# Mutations in a minibinder against a bacterial carrier domain-containing protein

The target is a bacterial carrier domain-containing protein, and the sequence shown may be a single domain of it.

Target sequence: MQSKAIIGKYLEDTFLFDFDDTITADTDLFKAGVIDSFGYVRMMKFLEQQFGVEISAEDILTNILVSLTSIDEFVATKIAAVSA

Starting sequence of the 86-residue minibinder: SNIERYRAEVKRLVSGFKPEMSLDEKLDLLKKLPGIEAYYNEDDPNILVVEVNGEDEYEDEFYDDDDLSKTLTIMFLFIREELKAQ

Computed backbone of the complex, before any changes:
């Protein structure tokens, strides 16, 4: 799956950090202070544009997407739903 | 302290947020937040600008009222999460 690599590079380039032993794919980036509420909005718009999916407010209310792993899993779910 | 009072006021205002609110209600709530200025870009009225303490923290284009309403909803949900993390 190429989506995790694409999302990971976006996060590193946009929020100016590198994934390493300290900040991993499972790190809560919001709690770590890497992204904030405005950054989260920018990320959501990127995901919609990059993967051709629609992310609703209801999706966000049910899925707090704060790690690369959880974001990628969510995106994979949305991509599958578009294909149905 | 002044910081604690500001955090309490933001928490109070954001606790009243509901996703079902109209766009106008969401914009009014955003503009009530201490240290927030929200306005449309001078050159493109389809671009919302949000400044926090005089710095541009958000600037992006919206397609219509429903898109802007979704954007504001996401902002408020994550402002709420930021307050919990503190």
């Amino acid at each position: 799956m190429q989506s995790k690599a694409i999302i990971g590079k976006y996060l590193e380039d946009t929020f100016l950090f590198d994934f390493d032993d300290t900040i991993t794919a499972d790190t809560d980036l919001f709690k770590a202070g890497v992204i904030d509420s405005f950054g989260y909005v920018r990320m959501m718009k990127f995901l919609e544009q990059q993967f051709g999916v629609e992310i609703s407010a209801e999706d966000i209310l049910t899925n707090i997407l704060v790690s690369l792993t959880s974001i990628d899993e969510f995106v994979a779910t949305k991509i599958a739903a578009v294909s149905a | 302290s002044n910081i604690e009072r500001y955090r309490a006021e933001v928490k109070r205002l954001v606790s009243g947020f509901k996703p079902e609110m109209s766009l106008d209600e969401k914009l009014d709530l955003l503009k009530k937040l201490p240290g927030i200025e929200a306005y449309y870009n001078e050159d493109d009225p389809n671009i919302l600008v949000v400044e926090v303490n005089g710095e541009d923290e958000y600037e992006d284009e919206f397609y219509d009222d429903d898109d802007l309403s979704k954007t504001l909803t996401i902002m408020f949900l994550f402002i709420r999460e930021e307050l919990k993390a503190q």

The site on the target is mostly helical. It combines nonpolar and aromatic residues, including F30, F38, Y40, V41 and I60, with polar and charged ones such as D36, S37, K45 and E48.

All structures here are computed, and the binding outcomes are judged from their interfaces rather than measured. Each trial mutates the binder and is compared with the parent sequence, the best design up to that point.

## Trial 1: Y58K+L77Y

What happens with Y58K in the binder's third strand and L77Y in its third helix?

Prediction: The pair is predicted to impair binding and is dropped. Neither the start nor this variant is placed reliably on the target, so contacts cannot explain the result.

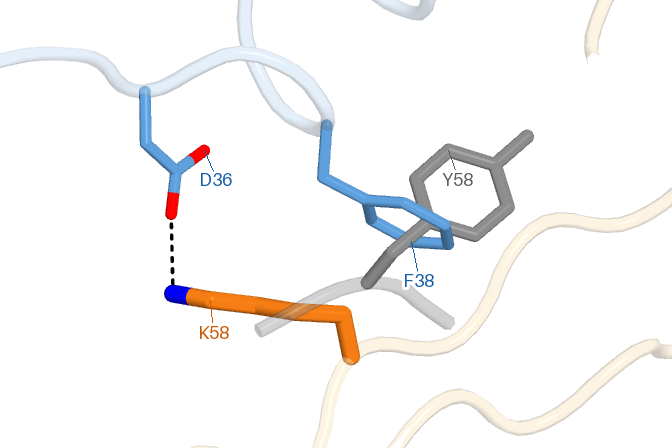
Y58K near target D36 and F38, with the old binder laid onto the new pose (old side chain gray, new one orange, target residues blue). Throughout, dashed lines are the polar contacts of just the one model drawn; some don't hold up in repeat predictions, and the text doesn't count them.

## Trial 2: D60Y

How does D60Y, in the third strand, affect the interaction?

Prediction: It brings a large predicted gain and is carried forward. The binder previously had no dependable placement. Now Y60 hydrogen-bonds to the backbone of target F38 and rests against target V41 and R42. Tyrosine probably suits this spot because it combines a broad ring with a hydroxyl that reaches farther than aspartate can.

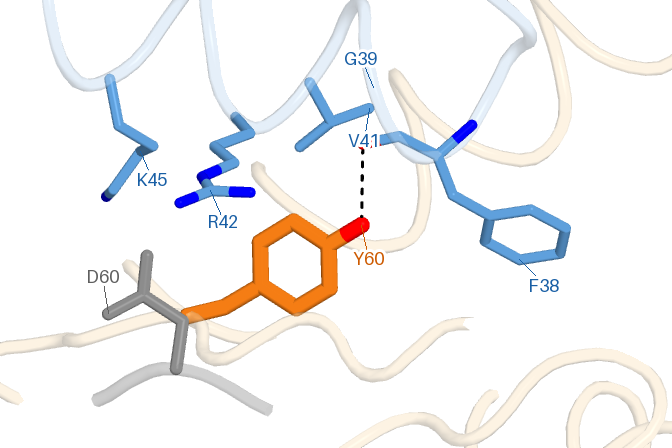
D60Y with target F38, G39, V41, R42 and K45.

## Trial 3: K70R+E81A

What does K70R+E81A do in the third helix?

Prediction: Predicted affinity is essentially unchanged, and the parent sequence stays. R70 retains lysine's salt bridge to target E48 and hydrogen bond to the target I55 backbone, but lies near the like charge of target K45. A81 gives up glutamate's contact with target I64, while binder L77 gains one with target A57.

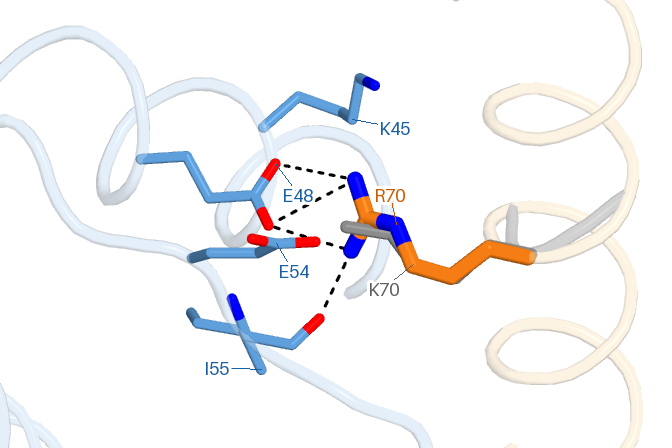
K70R beside target K45, E48, E54 and I55.

## Trial 4: K70H

How does histidine fare at the same position, as K70H?

Prediction: The modelled interaction gets weaker, so K70 remains. H70 still bonds to the target I55 backbone and now touches target S56, but the salt bridge to target E48 disappears. Histidine is shorter and mostly neutral, which suggests that the charge shared by lysine and arginine matters.

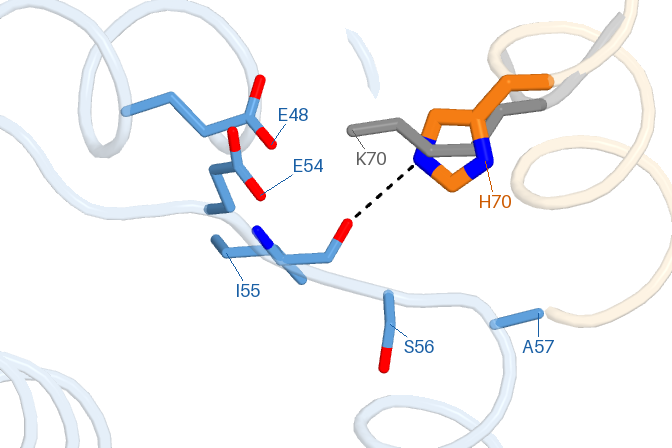
K70H among target E48, I55 and S56.

## Trial 5: I74W

What follows when I74W puts a large ring on the third helix?

Prediction: It comes out level in the prediction and is not kept. I74 touches target M44, A57 and I60. W74 loses A57 but adds target V41, K45, E48 and I55. Binder D56 and D67 also approach the like charges of target D36 and E48, respectively, which may offset the wider packing.

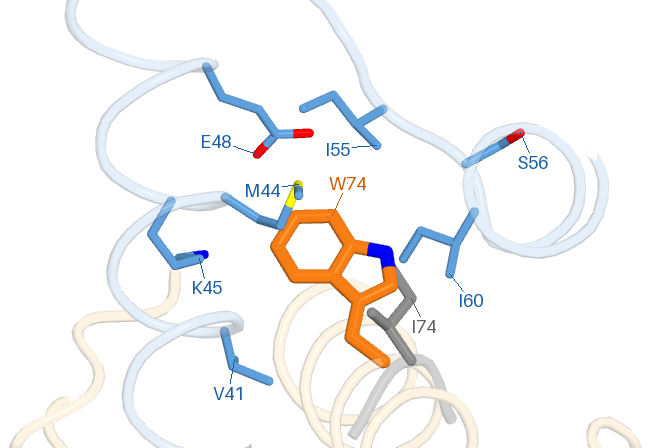
I74W with target V41, M44, K45, E48, I55 and I60.

## Trial 6: E82Y

What is the effect of E82Y, near the end of that helix?

Prediction: Predicted affinity decreases, and E82 stays. Glutamate lies against target F30 and D36 and hydrogen-bonds to target S37, whereas tyrosine touches target F30 and V66 without that bond. Binder F78 also loses its backbone bond to S37 and its contact with target I60. New contacts elsewhere apparently fail to compensate.

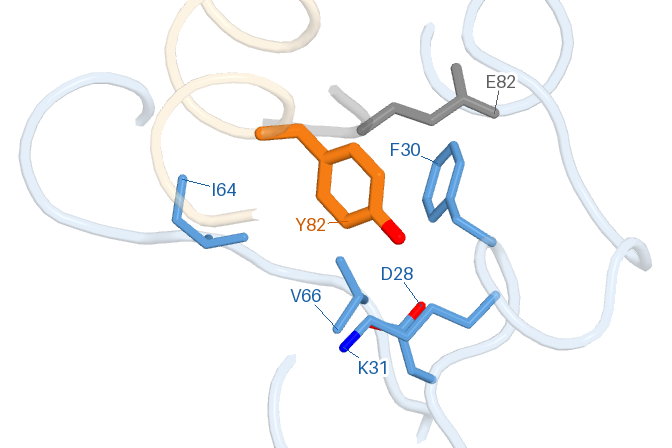
E82Y near target F30, K31 and V66, with the old binder laid onto the new pose.

## Trial 7: L77F

How does the aromatic ring of L77F compare with leucine?

Prediction: Modelled binding holds steady, leaving L77 in place. Leucine meets target L61, and phenylalanine extends to target A57 and I60 as well. This nonpolar patch seems to accept either side chain.

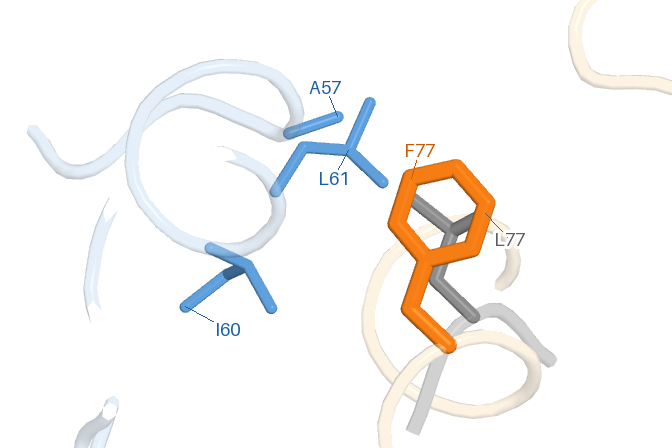
L77F against target A57, I60 and L61.

## Trial 8: Y58F

What happens when Y58F removes a hydroxyl from the third strand?

Prediction: There is no clear predicted change, and Y58 is retained. The ring still sits on target F38 and G39, although the hydrogen bond to target D36 and the contact with target R42 are gone. The hydroxyl therefore appears dispensable.

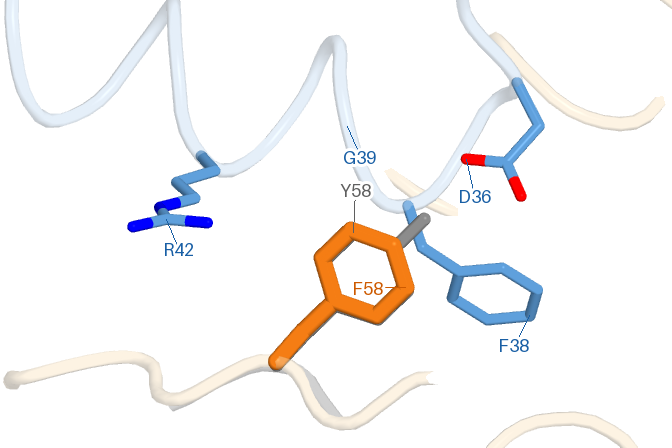
Y58F with target D36, F38, G39 and R42.

## Trial 9: I74F

How does I74F fare, with a smaller ring than tryptophan?

Prediction: It roughly ties with the parent sequence in the prediction and is set aside. F74 keeps target M44 and I60 and trades target A57 for V41, I55 and S56. Binder D56 again nears the like charge of target D36. Extra bulk here seems to offer no net benefit.

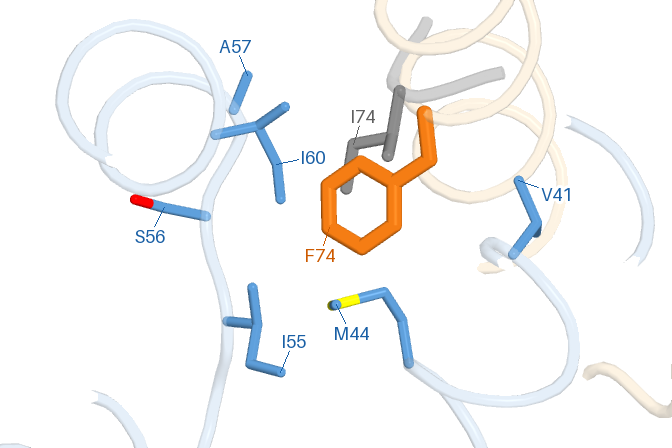
I74F among target V41, M44, I55, S56, A57 and I60.

## Trial 10: E81I

What does E81I do by replacing a charge with a nonpolar side chain?

Prediction: It is predicted to improve binding and joins the parent sequence. E81 touched target I64, whereas I81 leans on target F30, and binder L77 gains target A57. Isoleucine plausibly matches the aromatic surface better than a carboxylate does. The earlier A81, tried only alongside K70R, made no lasting contact.

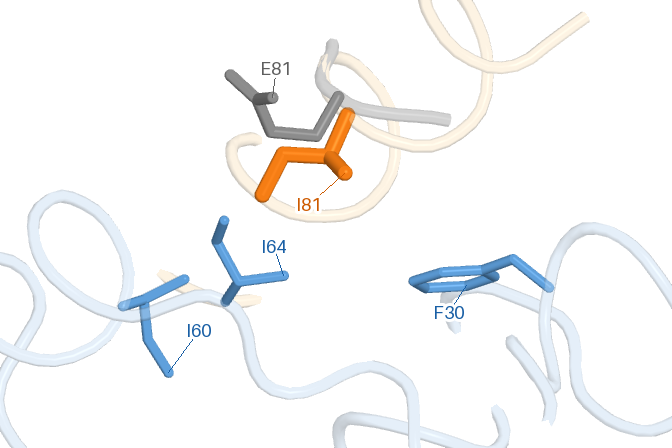
E81I near target F30, I60 and I64.

## Trial 11: I74R+F78M

What comes of I74R+F78M, on neighboring turns of the third helix?

Prediction: The pair comes out behind in the prediction and is dropped. In this parent sequence, I74 touches target S56 and I60. R74 contacts target V41, M44 and I60, pairs with target E48 and bonds to the target I55 backbone. M78 keeps most of phenylalanine's contacts, exchanging target I60 for M44.

Meanwhile, binder K70 loses its own bond to I55, binder E61 its backbone bond to target K45, and binder L77 its contact with target L61. Arginine may compete with K70, but neither mutation is tested alone.

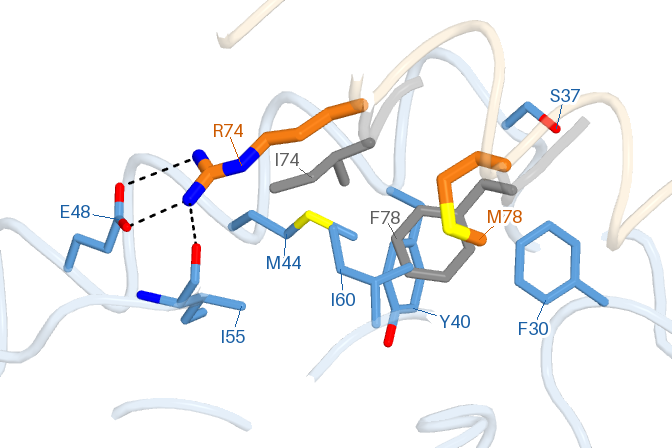
I74R+F78M with target F30, S37, Y40, M44, E48, I55 and I60.

## Trial 12: M75I+F78A

What comes of M75I+F78A in the same helix?

Prediction: The modelled interaction gets stronger, and both mutations are carried forward. I75 touches target F38 and V41, as methionine did. A78 gives up target F30 and I60 but stays against target S37 and Y40, keeping its backbone bond to S37. Binder L30, Y58 and I74 gain contacts with target F38, R42 and V41, respectively. The helix may settle more comfortably, though this trial cannot separate the two mutations.

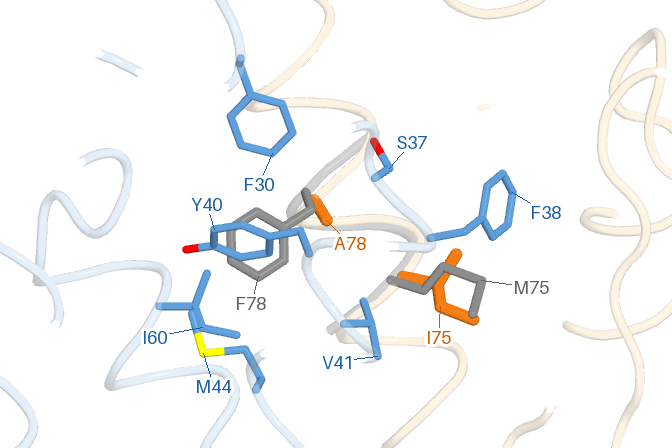
M75I+F78A with target F30, S37, F38, Y40, V41 and I60.

## Trial 13: E82Y

How does E82Y behave in the current parent sequence?

Prediction: The predicted loss is large, so E82 stays. Both side chains touch target F30 and D36, but only glutamate hydrogen-bonds to the side chain and backbone of target S37. Both E82Y trials thus point to bonding with S37 as a likely anchor.

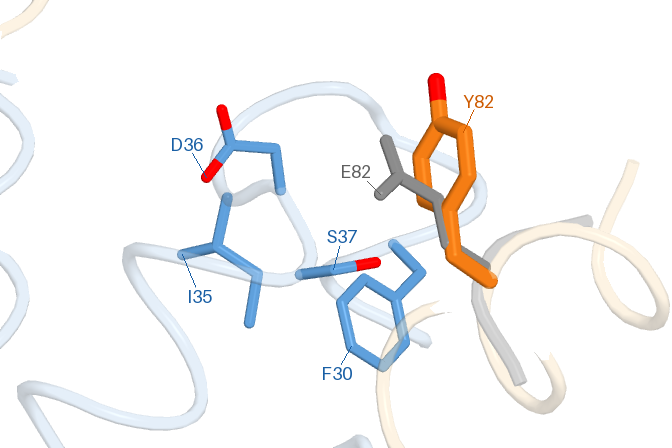
E82Y beside target F30, I35, D36 and S37.

## Trial 14: A78F

What happens when A78F restores the original ring?

Prediction: Predicted affinity decreases sharply, and A78 remains. F78 keeps alanine's contacts with target S37 and Y40 and regains target F30 and I60, yet binder I81 and A85 both lose F30. The ring probably props the end of the helix away from the target. This single mutation shows that the predictions prefer alanine to phenylalanine here.

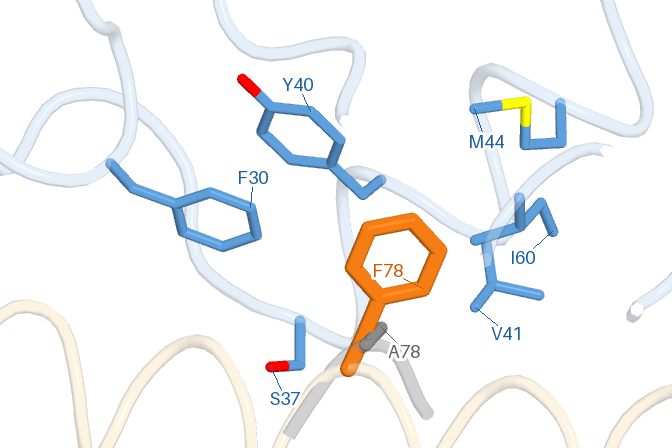
A78F among target F30, S37, Y40 and I60.

## Trial 15: I75M

What happens when I75M restores the original methionine?

Prediction: It comes out ahead in the prediction and becomes the parent sequence. Either residue touches target F38 and V41, and the contacts that binder L30, Y58 and I74 gained in trial 12 vanish, so the contacts do not explain the result. Flexible, unbranched methionine may simply suit the helix better. The predicted gain in trial 12 can now be traced to F78A.

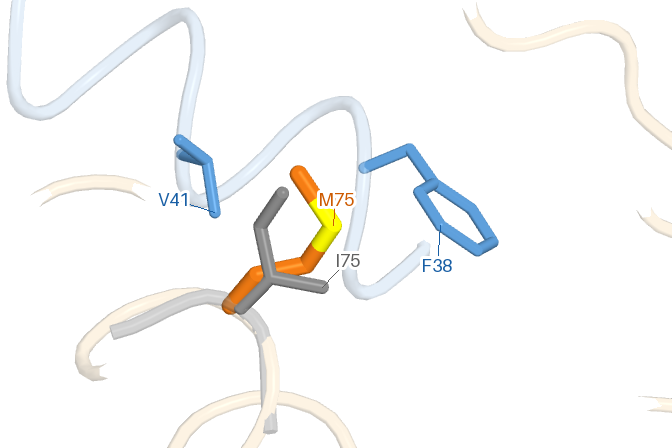
I75M against target F38 and V41.

## Trial 16: I81L

How does a change in branching, I81L, affect the interface?

Prediction: Computed binding is about the same, and I81 is retained. Leucine keeps the contact with target F30 and adds target V66. Either nonpolar side chain appears able to cover the ring.

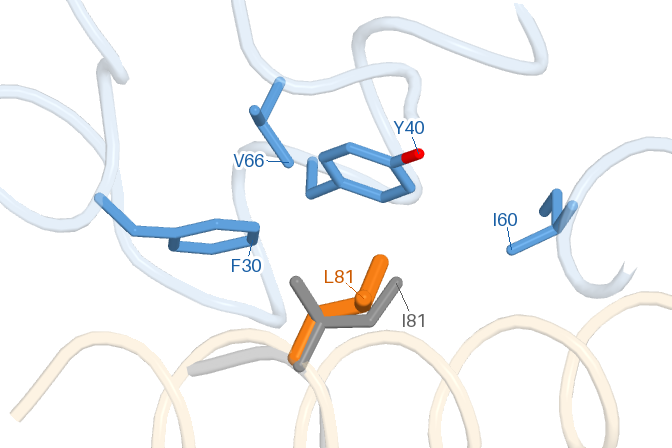
I81L with target F30, Y40, I60 and V66.

## Trial 17: G54E

What does G54E do in a binder loop?

Prediction: It makes no appreciable difference to predicted affinity, so G54 stays. Neither residue is in consistent contact with the target, which probably explains why the added charge matters so little.

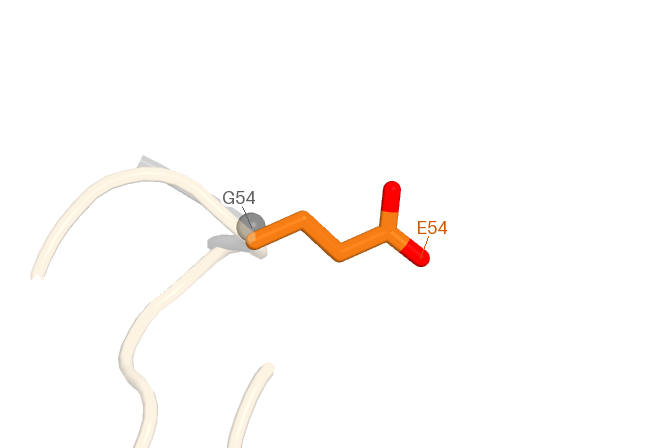
G54E, with no target residue close enough to be drawn.

## The best design overall

The best design carries D60Y+F78A+E81I. It comes out far ahead of the start in the prediction, with a confidently modelled interface.

Final sequence: SNIERYRAEVKRLVSGFKPEMSLDEKLDLLKKLPGIEAYYNEDDPNILVVEVNGEDEYEYEFYDDDDLSKTLTIMFLAIRIELKAQ

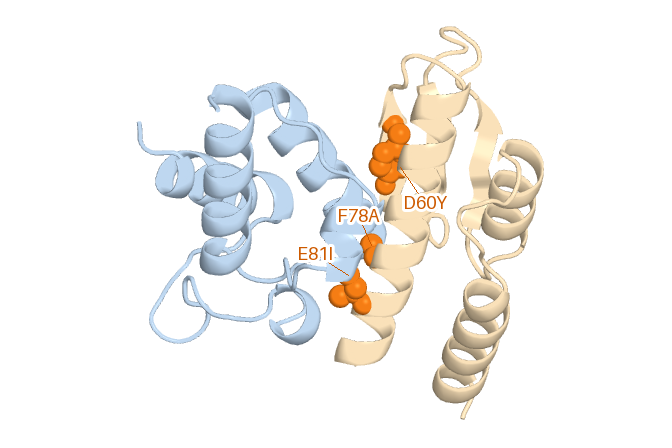
The whole final complex, with the target pale blue, the binder pale orange and the side chains that differ from the start as orange spheres.

## What does this target want from a binder?

Along the binder's strands, the predictions favor tyrosine at position 60, where it bonds to the target F38 backbone and covers target V41 and R42. Binder I36, V50, V52 and an aromatic residue at 58 surround F38 itself.

On the third helix, they favor a long, positive side chain at 70 for target E48, and methionine over isoleucine at 75. They also favor a small alanine at 78 against target S37 and Y40, isoleucine or leucine at 81 against target F30, and glutamate at 82 to hydrogen-bond with S37. Nonpolar residues at 74 and 77 cover the patch around target I60, where larger rings bring no predicted gain.

The predictions argue against aspartate at 60, histidine at 70, phenylalanine at 78 and tyrosine at 82, as well as the pairs Y58K+L77Y and I74R+F78M. Overall, they appear to favor a helix that fits closely and keeps its polar anchors over one whose bulkier side chains touch more of the target.